# Side-chain replacements in a nanobody directed at a Paracoccus VOC family protein

The nanobody covers a surface of a VOC family protein from Paracoccus that comprises one face of a helix, rich in charged residues, and an adjacent stretch of strand and loop. None of the binders described here has been made or assayed, and all structures and effects on binding are predictions.

Target sequence: MKVEKPDPSSELIDHIHLRTANFDLSCPFYIAIFDAMGRGSALHKGRDWLEIGAFYLEQAEPTLRPSSIHLCFRARSRDEVEAFHREGLKAGGRDNGLPGLRDYHPGYYAAFLLDPDGNNIEAKFDERTDQDDL

Starting nanobody sequence: EVQLVESGGGLVKPGGSLRLSCAASGFTFSDFPMAWFRQAPGKEREFVSAITTDGSQYWADSVKGRFTISRDNAKNSLYLQMNSLRAEDTAVYYCAANDPDFYGGGLYYWGQGTLVTVSS

Predicted structure:
Amino acid sequence: MKVEKPDPSSELIDHIHLRTANFDLSCPFYIAIFDAMGRGSALHKGRDWLEIGAFYLEQAEPTLRPSSIHLCFRARSRDEVEAFHREGLKAGGRDNGLPGLRDYHPGYYAAFLLDPDGNNIEAKFDERTDQDDL
Amino acid sequence: EVQLVESGGGLVKPGGSLRLSCAASGFTFSDFPMAWFRQAPGKEREFVSAITTDGSQYWADSVKGRFTISRDNAKNSLYLQMNSLRAEDTAVYYCAANDPDFYGGGLYYWGQGTLVTVSS
């Protein structure tokens, strides 16, 4: 039996590479939020870089501007969204949106933090994906 | 027009208690995640505690076990019970409503603030 291939539109982004102005500040933040979302064991890092899956973070060269982006990570539960927000605040993030349902579409449960570079980082649990067909 | 009006601030001794209230109007209160933030002199505004639309609560570590947030949707009111107050809790406390319709997060309505001073 063949496994159906994912929607091609969901595969469009191959990877994300962020440049941070201060890796010593950004690294603990990203470790904390990925641990909060249960993905800490998949993380690899060096002195001035960090990677997990298709996400890469590295210290910006002095002559280059740090990245400026809005990025959303998938959470697997409301608890993960709430832990993302709580633990990210502890690790140097700043609040940019409380855990809660958003009116973007039904079941959109999300929270937002600014990372140390001011990027808008979101964790989203899509409650529609946890319900089977009706 | 959206309005948030805080009350209940004052001078209190270390170890004391205060209860803050926030009266909300101009929006559907039950649809908004609500929070308390505070700003100490010379510092940035910081998160204190939040309560979701379904009543789940969470808080900053610095207030864990001492502060309790609650909401009364019938009265359009948000509360913060502050116990075991410490000098470092001295700040202006702000009621905040996080707009769930604004894409990307980040849009808040703010009250004017109420001053809490914890001092001998």
């Amino acid at each position: 039996m063949k496994v159906e291939k994912p929607d091609p539109s969901s595969e469009l982004i191959d990877h994300i590479h962020l440049r941070t102005a201060n890796f010593d500040l950004s690294c603990p933040f990203y470790i904390a939020i990925f641990d909060a979302m249960g993905r800490g064991s998949a993380l690899h890092k060096g002195r001035d870089w960090l990677e997990i899956g298709a996400f890469y973070l590295e210290q910006a060269e002095p002559t280059l501007r740090p990245s400026s982006i809005h990025l959303c990570f998938r959470a697997r539960s409301r608890d993960e969204v709430e832990a993302f927000h709580r633990e990210g605040l502890k690790a140097g993030g700043r609040d940019n949106g409380l855990p809660g349902l958003r009116d973007y579409h039904p079941g959109y449960y999300a929270a937002f933090l600014l990372d140390p570079d001011g990027n808008n980082i979101e964790a989203k649990f899509d409650e529609r994906t946890d319900q089977d067909d009706l | 027009e959206v309005q948030l009006v805080e009350s209940g601030g004052g001078l209190v001794k270390p170890g004391g208690s205060l209860r803050l209230s926030c009266a909300a109007s101009g929006f559907t209160f039950s649809d908004f995640p609500m929070a308390w933030f505070r700003q100490a002199p010379g510092k940035e505004r910081e998160f204190v505690s939040a309560i979701t639309t379904d009543g789940s609560q969470y808080w900053a570590d610095s207030v864990k076990g001492r502060f309790t947030i609650s909401r009364d949707n019938a009265k359009n009111s948000l509360y913060l019970q502050m116990n075991s107050l410490r000098a470092e809790d001295t700040a202006v406390y702000y009621c905040a409503a996080n707009d769930p319709d604004f894409y990307g997060g980040g849009l808040y309505y703010w009250g004017q603030g109420t001053l809490v001073t914890v001092s001998s």

Residues are numbered sequentially along each chain, without an antibody numbering scheme. Target residues are identified as such, and all others belong to the binder. Each mutant is built on and compared with the working design, the best so far, which is initially the starting nanobody.

1. Y58W in CDR2 and N98W in CDR3 together greatly reduce predicted binding. In the working design, Y58 hydrogen-bonds to target H85 and lies against target H85 and P99. N98 rests on target G97 and L98 and hydrogen-bonds to target R102 and the backbone of target L98. The mutant cannot be placed reliably on the target. Tryptophan may be too bulky for the polar niche of N98, but the two effects are not separated, and neither replacement is kept.

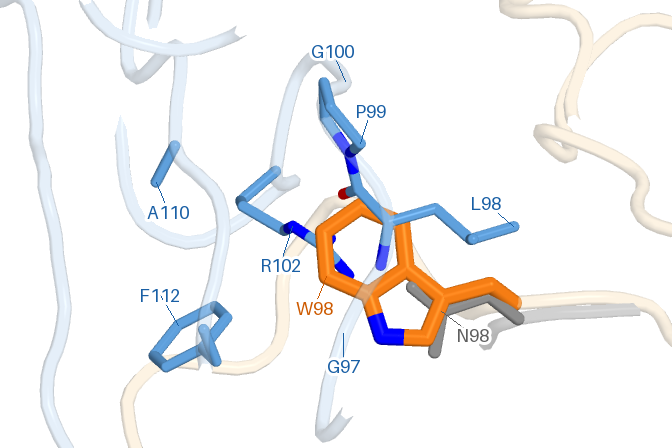
N98W, laid onto the earlier design's pose near target G97, L98, R102 and F112, with the old side chain gray, the new one orange and target residues blue. Throughout, dashed lines are the polar contacts of just the one model drawn; the discussion ignores those that don't recur across predictions.

2. S56R in CDR2 improves predicted binding. Serine only grazes target E82, whereas arginine lies against it and forms salt bridges with both target D79 and E82. A long, positive side chain appears well matched to these two carboxylates, one helical turn apart. R56 enters the working design.

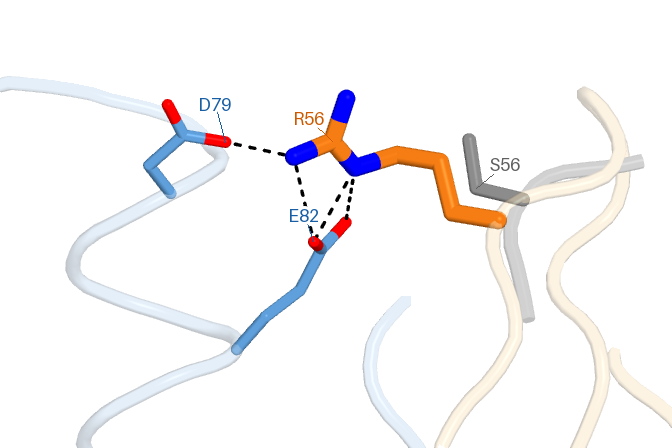
S56R with target D79 and E82.

3. Y58L is favored by the calculation. Leucine gives up the tyrosine's hydrogen bond and packing with target H85, retains contact with target P99 and adds contact with target E82. The hydrogen bond is thus dispensable, and a smaller nonpolar side chain may fit more easily between helix and loop. L58 is carried forward.

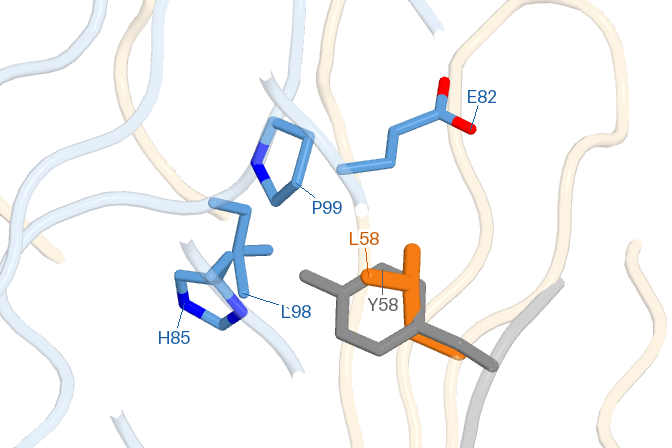
Y58L with target E82, H85, L98 and P99.

4. The pairing of D54S in CDR2 with N98R is strongly disfavored. It removes the carboxylate that forms a salt bridge with target R78, along with the amide that bonds to the target loop, and no dependable complex is obtained. Arginine at 98 could crowd the loop and repel target R102, although either replacement may contribute. Both are discarded.

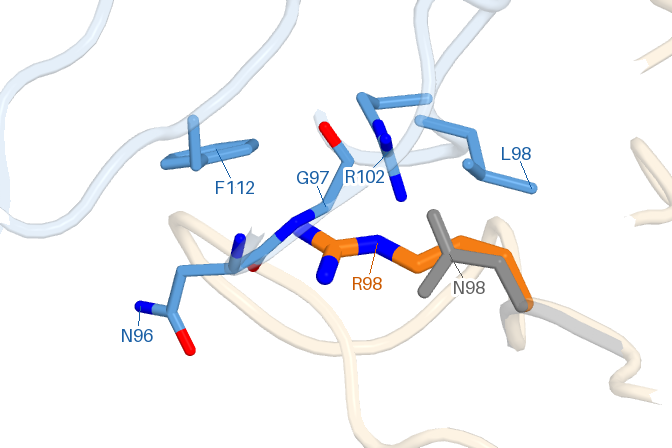
N98R, laid onto the earlier design's pose, with target N96, G97, L98, R102 and F112.

5. With Y108A in CDR3, predicted binding is greatly reduced. The tyrosine covers target G97 and L98 and hydrogen-bonds to their backbone and to target D95. Alanine has neither the ring nor the hydroxyl, and the mutant's binding mode is uncertain. This suggests that Y108 anchors the binder, and it is retained.

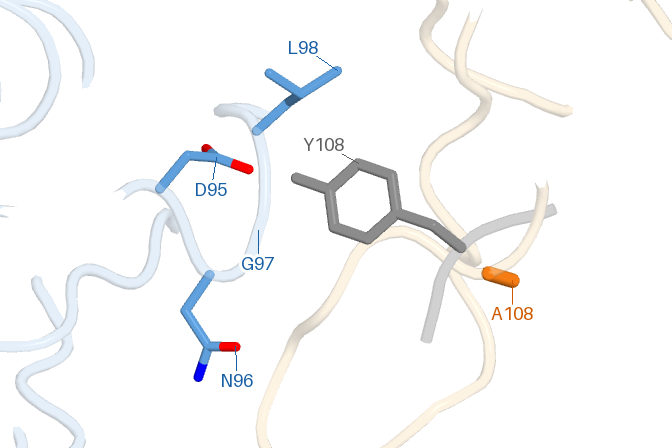
Y108A with target D95, N96, G97 and L98.

6. P100A in CDR3 reduces predicted binding. Both residues make the same main-chain hydrogen bond with target D103, so the contacts do not explain the loss. Proline may help by restricting the conformation of the binder loop. The working design keeps P100.

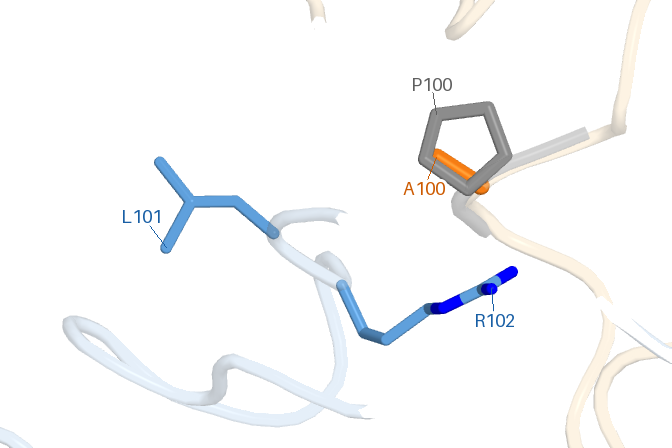
P100A with target L101 and R102.

7. The calculation disfavors A50L in CDR2. Alanine contacts target L98, and leucine reaches target P99 as well. Elsewhere, Y108 gains contact with target N96, while L58 loses contact with target P99. The added reach brings no net benefit, perhaps because leucine is too large for the space beside the target loop. It is not adopted.

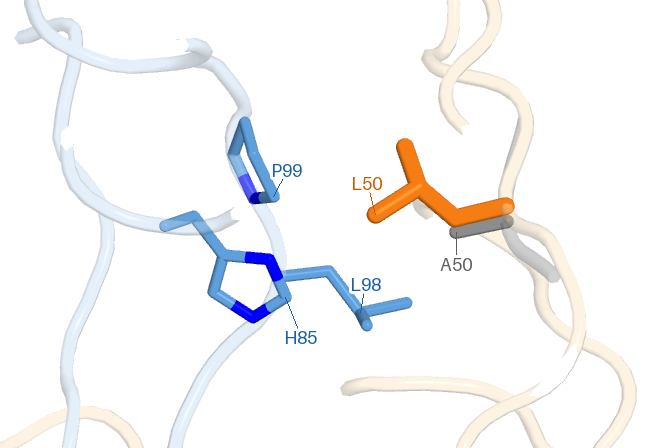
A50L with target H85, L98 and P99.

8. Y103Q in CDR3 leaves predicted binding essentially unchanged. Glutamine lies against target Y104, as tyrosine does, which suggests that this contact does not require an aromatic ring. Y103 stays in the working design.

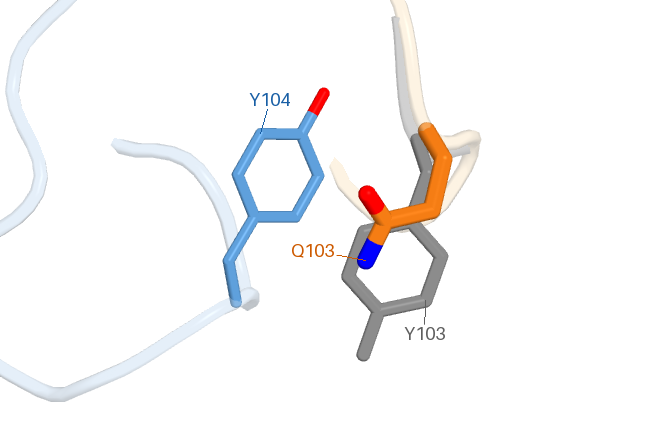
Y103Q with target Y104.

9. G105F in CDR3 sharply reduces predicted binding. The glycine sits close to target N96, G97, R102, Y104 and F112, touching each only lightly, and the mutant yields no reliable bound structure. A position so enclosed probably has no room for a phenyl ring, and the loop may also need the backbone freedom of glycine. G105 is retained.

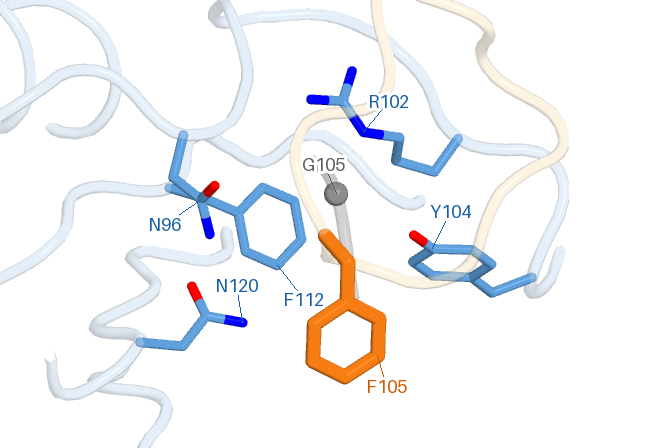
G105F with target N96, R102, Y104, F112 and N120.

10. With A50T, predicted binding is improved. Threonine makes only light contact with target L98 and P99, where alanine rests against the former, and L58 loses its contact with target P99. These changes do not account for the gain. Because A50L loses the same L58 contact, that loss alone is unlikely to explain its result, and the smaller size of threonine may be what distinguishes the two. T50 joins the working design.

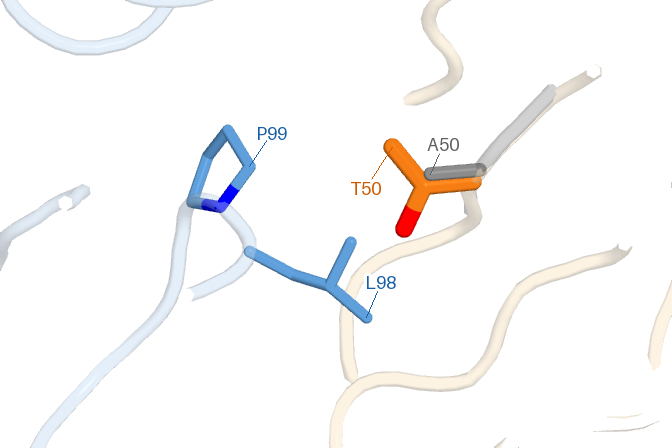
A50T with target L98 and P99.

11. A35P in CDR1, combined with Y103D, is strongly disfavored by the calculation. Beforehand, A35 contacts target L98 and Y103 contacts target Y104; afterwards, the complex cannot be modelled with confidence. Proline could distort the strand that carries position 35, and aspartate may be a poor partner for the target's aromatic ring. Their contributions are unresolved, and neither is carried forward.

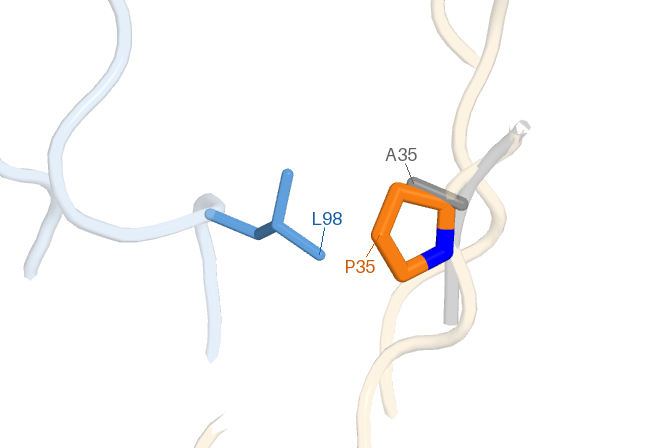
A35P, laid onto the earlier design's pose, with target L98.

12. T52L in CDR2 and Y103A together reduce predicted binding. Where T52 only brushes target P99 and Y109, leucine sits against target E82 and P99, but A103 keeps little of the contact with target Y104. Also lost are the salt bridge from D54 to target R78, the packing of R56 against target E82 and the backbone hydrogen bond from G104 to target Y104. These losses seem to outweigh the new packing, though the outcome cannot be assigned to one replacement. The working design stands.

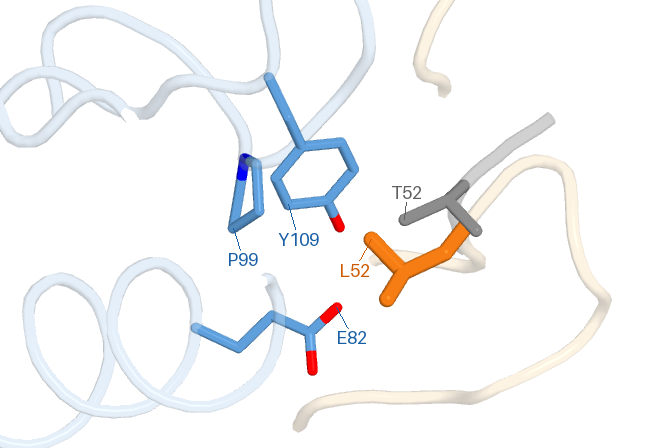
T52L with target E82, P99 and Y109.

13. N98S greatly reduces predicted binding. Serine still touches target L98 and hydrogen-bonds to target R102, but it loses the contact with target G97 and the hydrogen bond to the backbone of target L98. A new backbone hydrogen bond from G105 to target Y104 does not compensate. This single replacement suggests that the reach of asparagine matters, as does an amide that can donate and accept hydrogen bonds at separate atoms. N98 is kept.

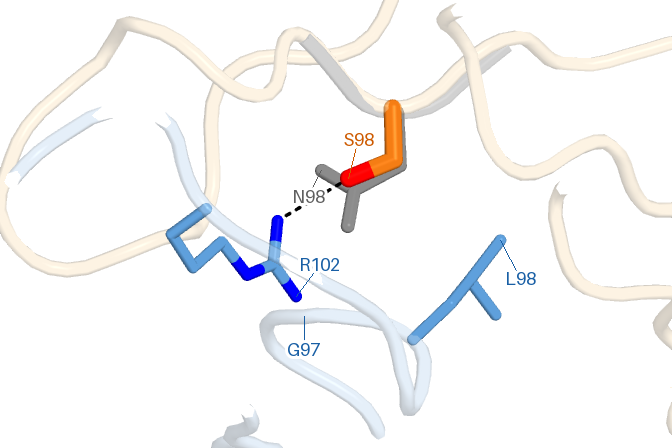
N98S with target G97, L98 and R102.

14. The calculation strongly disfavors L58H together with Y108L. In the working design, L58 contacts target E82, while Y108 spans target N96, G97 and L98 and makes its hydrogen bonds along that segment. No trustworthy placement emerges for the mutant. Loss of the tyrosine is a plausible cause, given the result for Y108A, but a contribution from histidine is not excluded. Both replacements are dropped.

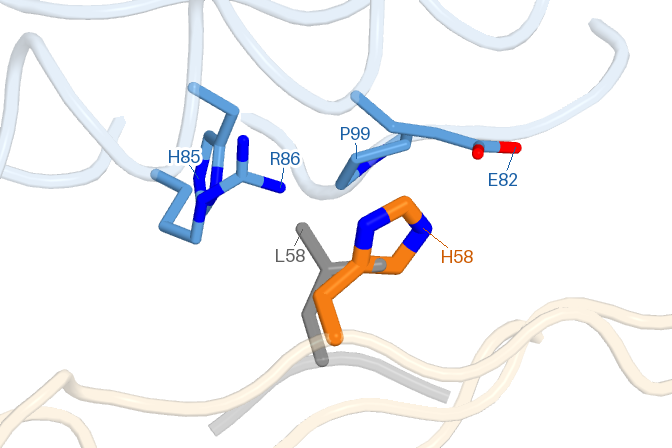
L58H with target E82, H85, R86 and P99.

15. T53S in CDR2 and D101S in CDR3 together improve predicted binding. Position 53 has no persistent target contact with either side chain. D101 places a negative charge beside target D103, and serine preserves the contact without that charge. Relief of repulsion is a likely explanation, although neither replacement is examined alone. In addition, F37 gains contact with target L98, and the packing of R56 shifts from target E82 to the like-charged target R78. Both replacements enter the working design.

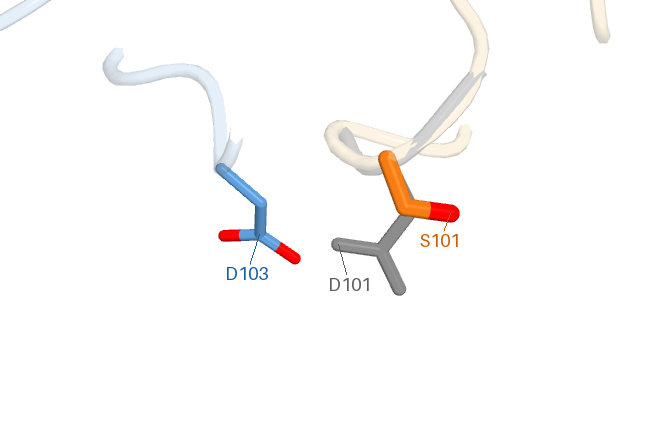
D101S with target D103.

16. With A35L, predicted binding is greatly reduced. Leucine contacts target L98, as alanine does, and L58 regains contact with target P99. In the framework, however, F37 loses target D95 and L98, and F47 loses target H85. The larger side chain probably holds these aromatic residues away from the target. A35 is retained.

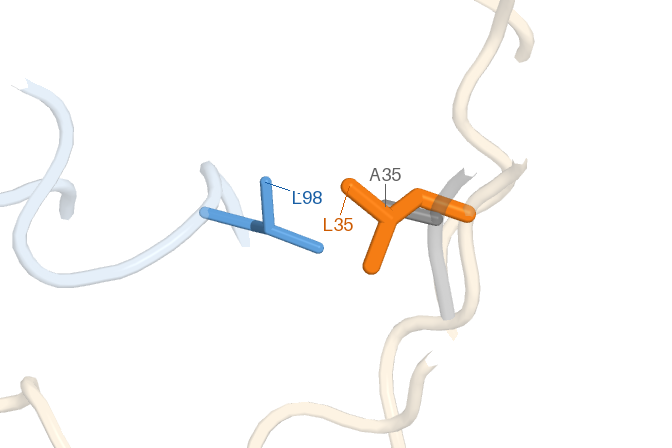
A35L with target L98.

The best design overall is mutant 15, which carries A50T, T53S, S56R, Y58L and D101S. Its predicted binding is greatly improved over the start, and its interface is modelled with confidence.

Final nanobody sequence: EVQLVESGGGLVKPGGSLRLSCAASGFTFSDFPMAWFRQAPGKEREFVSTITSDGRQLWADSVKGRFTISRDNAKNSLYLQMNSLRAEDTAVYYCAANDPSFYGGGLYYWGQGTLVTVSS

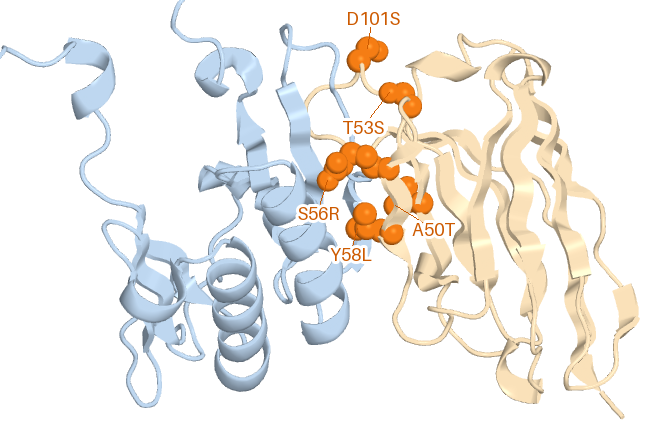
The whole final complex, with the target pale blue, the binder pale orange and the side chains that differ from the start as orange spheres.

The predictions favor a binder that fits closely around target L98 and satisfies the polar backbone nearby. N98 and Y108 appear to carry this part of the interface, with an amide and a phenol that combine packing with hydrogen bonds, while P33, A35, F37 and F47 supply the nonpolar surroundings. Among the residues compared, the calculation prefers alanine at 35, threonine at 50, proline at 100 and glycine at 105. The last two lie in a stretch of CDR3 that hydrogen-bonds to the target through its backbone. Position 103 accepts tyrosine or glutamine against target Y104.

Along the target helix, the favored design has leucine at 58 and complementary charges around it. R56 pairs with target D79 and E82, D54 with target R78, and D61 with target K90, although only position 56 is examined alone. A neutral residue at 101 appears preferable beside target D103. The predictions argue against bulky side chains at 35, 50 and 105, against shortening N98 or Y108, and, less certainly, against large residues at 98.